# Editing a nanobody against a PTS EIIB domain

The starting design is a nanobody (VHH) that sits against a PTS EIIB type-1 domain-containing protein from Actinomycetes, using all three CDR loops and a little framework. The structures are modelled, and the effects on binding are estimates that no experiment has tested.

Target sequence: MSQAETILNALGGWDNITDLQHCITRIRVDFKDDSKIDEAALREAGAFGVVVVGSHAQIVMGPQAEEIAEEISSLK

Starting nanobody: EVQLVESGGGVVQPGGSLRLSCAASGFTVRGTNMYWYRQAAGIERELIASITGANITNYVDSVKGRFTISRDNSENTMYLQMNSLRAEDTGLYYCTAFLRLGPDPNSLDAALYWGQGTLVTVSS

Numbering is sequential along each chain, not by an antibody scheme. In CDR3, Phe98, Arg100, Leu108 and Ala110 cover a patch formed by the target's strand residues Phe48, Gly49 and Val60. The binder's Tyr35, Leu47, Ser50 and Leu112 meet the target loop bearing Pro63 and Gln64. CDR2 lies along target Glu44 to Gly46, while binder Asn33 hydrogen-bonds to the backbone of that glycine.

Each variant edits the working design, the best nanobody so far, and is compared with it.

## Arg100Pro

Q: What does Arg100Pro do in CDR3?

A: It is predicted to be tolerated, scoring about level with the working design, and is not kept. Arginine and proline both rest against target Phe48, which suggests that this contact needs no positive charge.

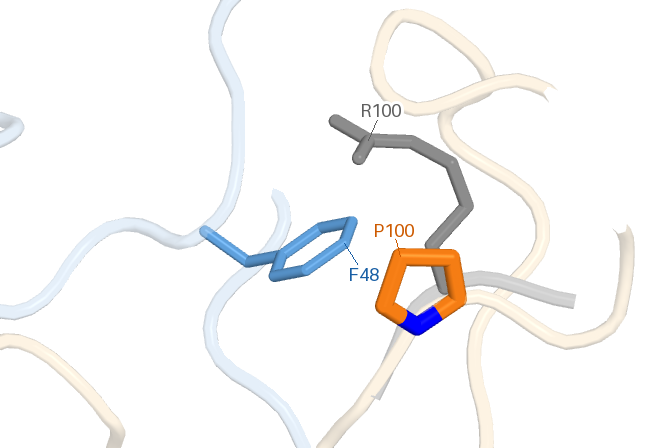
Arg100Pro, with the old side chain in gray, the new one in orange and target Phe48 in blue. Each close-up shows one of several predicted models, with close polar atoms joined by dashes; the discussion ignores those that don't recur across predictions.

## Tyr35Leu

Q: How does Tyr35Leu fare in CDR1?

A: The variant scores far below the working design. Tyrosine lies against target Pro63 and Gln64, whereas with leucine the nanobody cannot be placed reliably. The broad ring may cover this loop better than a branched side chain.

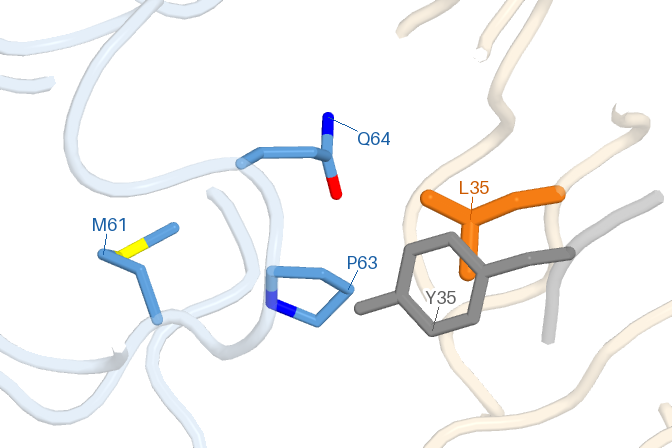
Tyr35Leu beside target Met61, Pro63 and Gln64.

## Ser107Tyr

Q: What follows when Ser107Tyr adds a ring to CDR3?

A: The edit is predicted to be damaging. Serine only grazes target Phe48, and the variant's placement is uncertain, so the contacts offer no clear explanation.

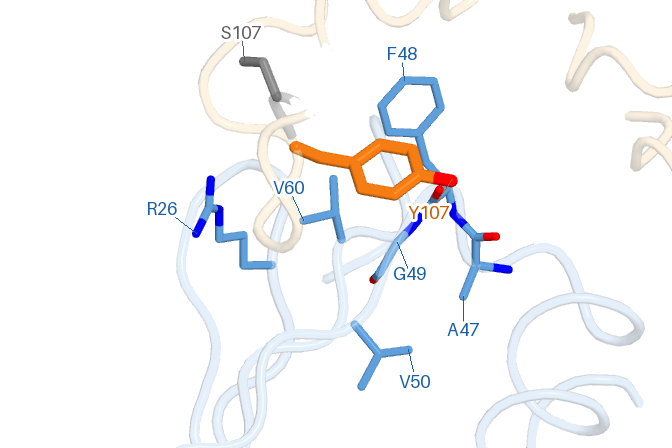
Ser107Tyr laid onto the earlier design's pose, near target Arg26, Phe48 and Val60.

## Leu108Pro

Q: How does CDR3 respond to Leu108Pro?

A: Severe damage is predicted. Leucine covers target Gly49 and Val60, but the proline variant has no dependable binding arrangement. Proline's shorter reach and constrained backbone may keep the loop from settling onto these strands.

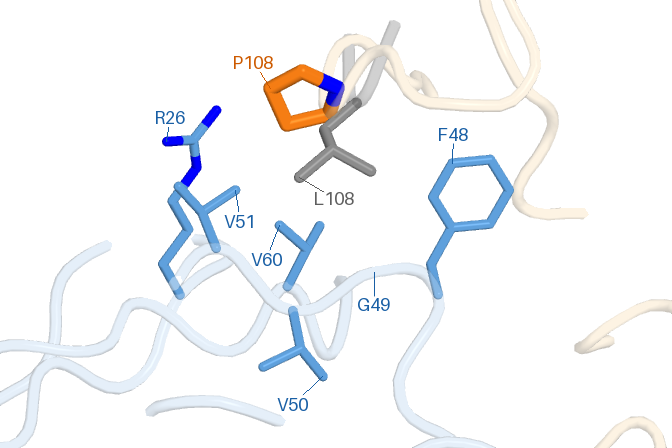
Leu108Pro with target Gly49, Val51 and Val60.

## Leu99Phe

Q: What comes of enlarging a CDR3 side chain with Leu99Phe?

A: This variant falls far below the working design. Leucine hardly reaches target Phe48, yet phenylalanine leaves the complex poorly defined. The position might help shape the loop, though its contacts cannot establish that.

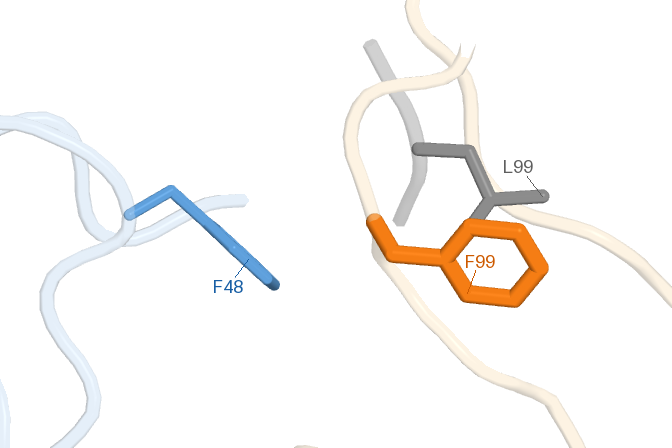
Leu99Phe next to target Phe48.

## Asn58Lys

Q: What happens when Asn58Lys puts a positive charge in CDR2?

A: The variant scores above the working design and replaces it. Asparagine's hydrogen bond to target Gln3 gives way to lysine's contact with target Gln64 and salt bridges to Glu67 and Glu71. Pairing with this acidic helix probably explains the gain. Elsewhere, binder Leu47 picks up target Pro63, while binder Tyr35 and Arg100 lose target Gln64 and Phe48, respectively.

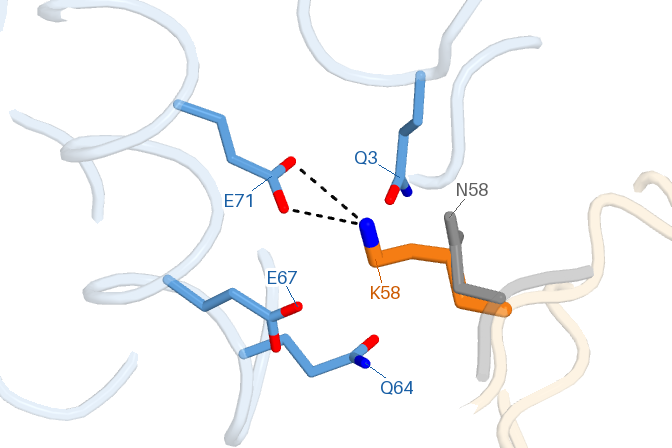
Asn58Lys among target Gln3, Gln64, Glu67 and Glu71.

## Ala110Val

Q: With Lys58 in place, what does Ala110Val do in CDR3?

A: It is predicted to be very damaging. Both side chains touch target Phe48, and binder Arg100 even regains its contact with that ring. The contacts do not explain the loss, although valine's branching may fit poorly here.

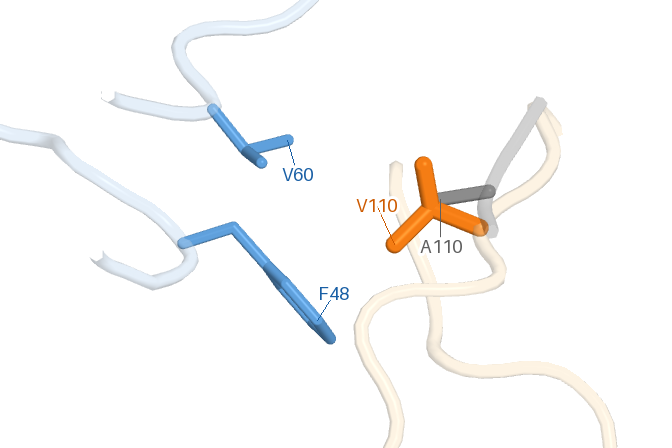
Ala110Val beside target Phe48 and Val60.

## Tyr35Lys

Q: How does the charged substitution Tyr35Lys compare?

A: It scores far below the working design. Tyrosine rests on target Pro63, and lysine yields no trustworthy placement. A flexible, charged chain is probably a poor substitute for an aromatic face against proline.

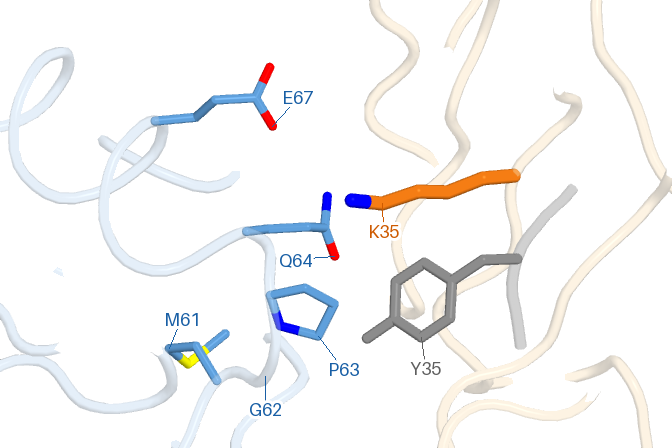
Tyr35Lys with target Pro63, Gln64 and Glu67.

## Leu112Phe

Q: What is the effect of Leu112Phe, late in CDR3?

A: The prediction is strongly unfavorable. Leucine contacts target Pro63, while the phenylalanine variant cannot be positioned with confidence. Both are hydrophobic, so size or shape seems to matter.

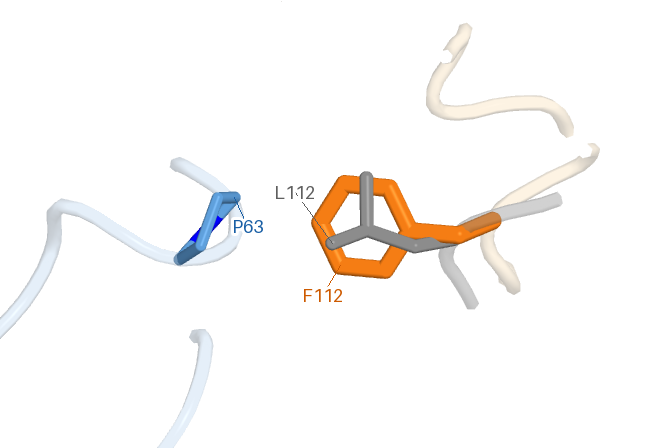
Leu112Phe next to target Pro63.

## Leu108Tyr

Q: Where does Leu108Tyr leave the design?

A: The edit is predicted to be advantageous and is carried forward. Leucine touches target Gly49, Val51 and Val60. Tyrosine keeps the first two, trades Val60 for Phe48 and adds a backbone hydrogen bond with target Arg26. A ring with a polar tip may suit this stretch, where nonpolar surface adjoins hydrogen-bonding groups.

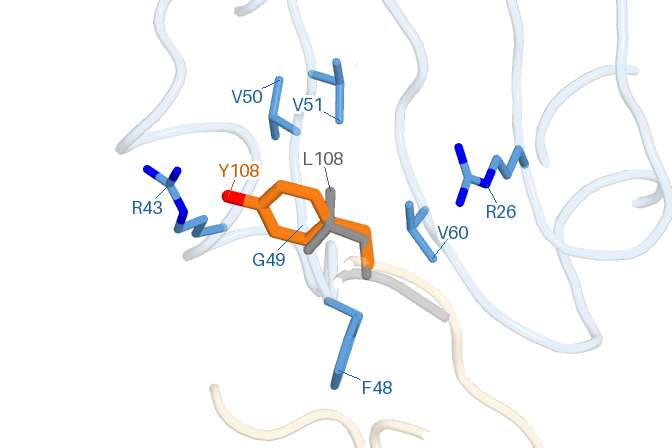
Leu108Tyr among target Arg26, Phe48, Gly49 and Val51.

## Thr52Val

Q: What changes when Thr52Val swaps a hydroxyl for a methyl in CDR2?

A: The variant scores higher and becomes the working design. Either residue sits on target Gly46, but binder Ala54 now forms a backbone-to-backbone hydrogen bond with target Glu44, and binder Tyr35 recovers target Gln64. A nonpolar group of similar size may seat the loop better by sparing the cost of burying a hydroxyl.

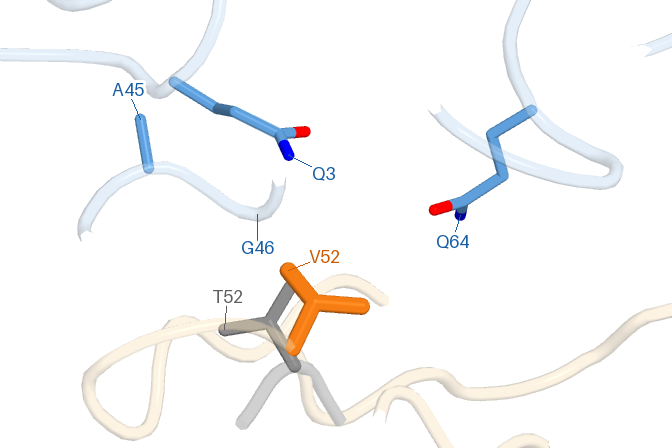
Thr52Val near target Ala45, Gly46 and Gln64.

## Lys58Tyr

Q: How does Lys58Tyr fare beside the target's acidic helix?

A: It lands far below the working design. Lysine by now hydrogen-bonds to target Gln3 as well as pairing with Glu67 and Glu71. Tyrosine touches and hydrogen-bonds to Glu67 alone, and binder Leu47 loses target Pro63. The missing charge is the likely cause.

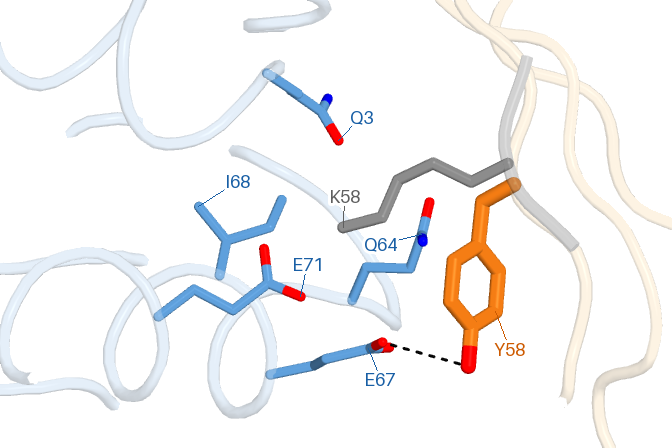
Lys58Tyr with target Gln3, Glu67 and Glu71.

## Phe98Ile

Q: What does Phe98Ile mean for CDR3?

A: This edit is predicted to be highly damaging. Phenylalanine spans target Thr25, Phe48, Val60 and Gly62, of which isoleucine retains only Phe48. Binder Tyr108 gains target Val60, but binder Leu47 and Leu112 both lose target Pro63. The ring appears to link the strand patch to the neighboring loop.

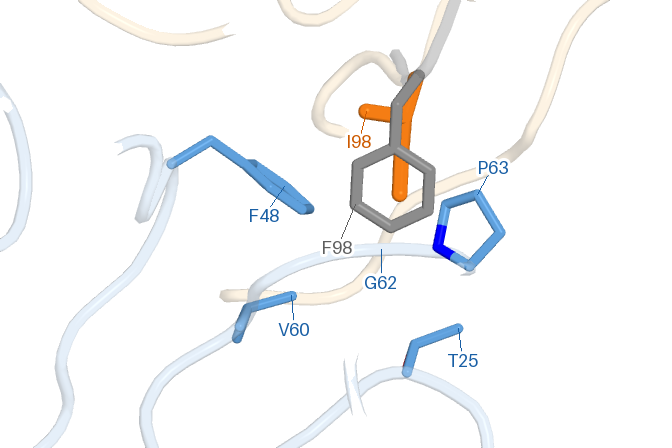
Phe98Ile among target Thr25, Phe48, Val60 and Gly62.

## Gly53Asn

Q: What results when Gly53Asn adds a side chain to CDR2?

A: The variant scores below the working design. Glycine only skims the target, whereas asparagine hydrogen-bonds to the backbone of target Arg43 and leans on Glu44. However, hydrogen bonds from binder Ala54 to target Glu44 and binder Lys58 to target Gln3 disappear, which may outweigh the additions.

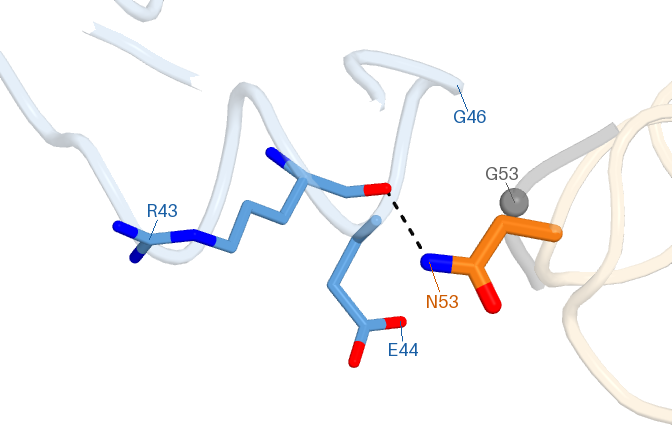
Gly53Asn beside target Arg43, Glu44 and Gly46.

## Ser50Tyr

Q: How does CDR2 take to Ser50Tyr?

A: The edit is predicted to be damaging. Serine hydrogen-bonds to target Gln64, while tyrosine rests against it and bonds to target Gln3 instead. Binder Asn33 and Tyr35 gain hydrogen bonds, but binder Lys58 loses target Gln3 and binder Leu47 loses target Pro63. The extra bulk may shift a well-fitted region.

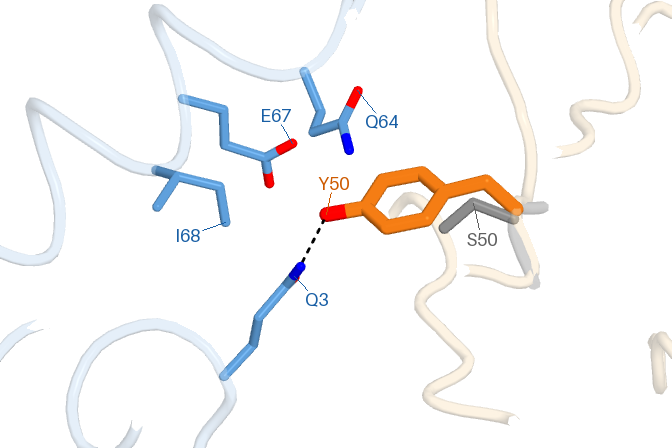
Ser50Tyr with target Gln3, Gln64, Glu67 and Ile68.

## Leu112Gly

Q: What if Leu112Gly removes a side chain altogether?

A: The variant scores far lower. Leucine's contact with target Pro63 gives way to an uncertain complex. Together with the phenylalanine result, this suggests a preference for a medium-sized aliphatic group.

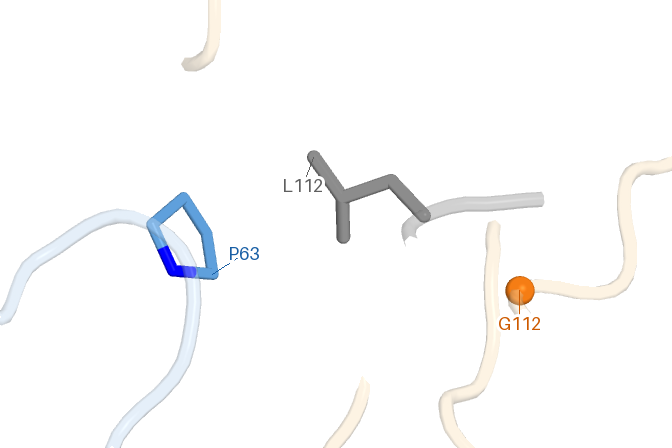
Leu112Gly beside target Pro63.

## Tyr35Asn

Q: How does a small polar residue compare in Tyr35Asn?

A: Heavy damage is predicted. Tyrosine covers target Pro63 and Gln64, but asparagine scarcely reaches Pro63. Binder Asn33 switches its hydrogen bond from target Gly46 to Met61, and binder Ala54 and Lys58 lose hydrogen bonds. As with leucine and lysine, the absent ring seems responsible.

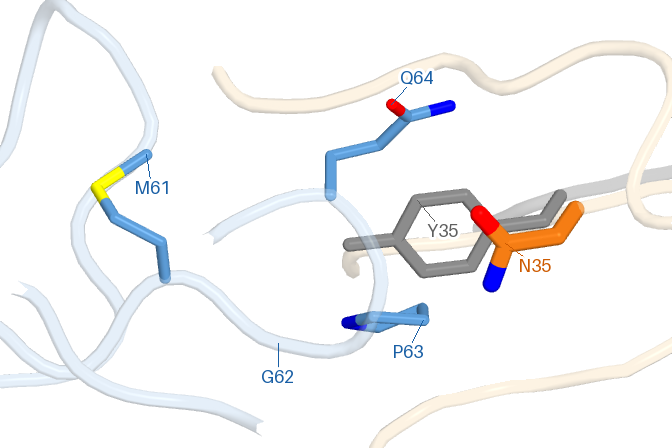
Tyr35Asn near target Met61, Gly62, Pro63 and Gln64.

## Phe98Met

Q: What does a flexible hydrophobic chain do in Phe98Met?

A: It scores far below the working design. Methionine keeps target Phe48 and Gly62 but misses Thr25 and Val60, and binder Tyr35, Lys58 and Leu112 also lose contacts. Like isoleucine, it apparently lacks the breadth this site favors.

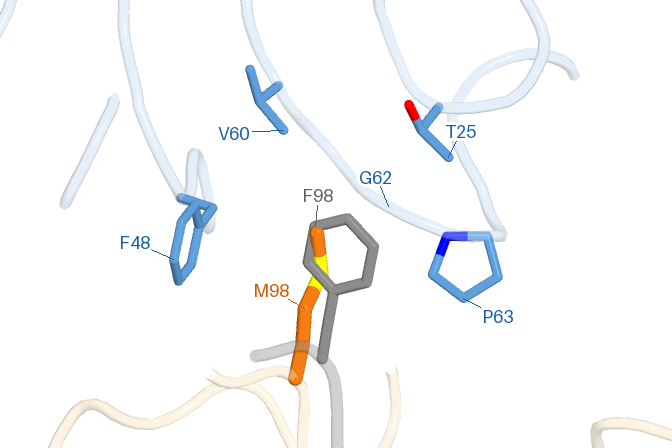
Phe98Met among target Thr25, Phe48, Val60 and Gly62.

## Asn58Lys + Leu108Tyr + Thr52Val

The best design carries these three edits. It scores far above the starting nanobody, and its interface is predicted with confidence.

Final nanobody: EVQLVESGGGVVQPGGSLRLSCAASGFTVRGTNMYWYRQAAGIERELIASIVGANITKYVDSVKGRFTISRDNSENTMYLQMNSLRAEDTGLYYCTAFLRLGPDPNSYDAALYWGQGTLVTVSS

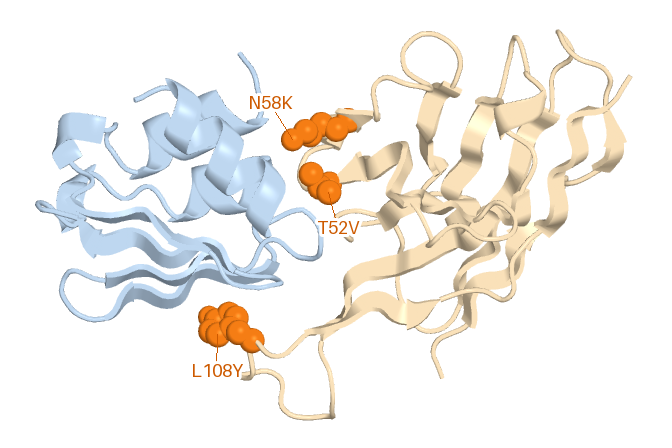
The whole final complex, with the target in pale blue, the binder in pale orange and the side chains changed by Asn58Lys + Leu108Tyr + Thr52Val as orange spheres.

## What this target wants from a binder

The predictions favor aromatic rings at binder positions 98 and 35, with Phe98 across the patch around target Phe48 and Val60, and Tyr35 on target Pro63 and Gln64. They also favor positive charge at binder position 58, facing target Glu67 and Glu71, tyrosine at 108, over target Gly49 and Val51, and a compact nonpolar valine at 52, against target Gly46.

Size appears to matter elsewhere in the binder: Leu112 outscores a larger and a smaller replacement, and Ser50, Gly53, Leu99, Ser107 and Ala110 each outscore the one bulkier residue tried. Proline is tolerated at 100 but disfavored at 108. Above all, the predictions argue against removing the central rings, giving up the salt bridges or adding bulk merely to gain a hydrogen bond.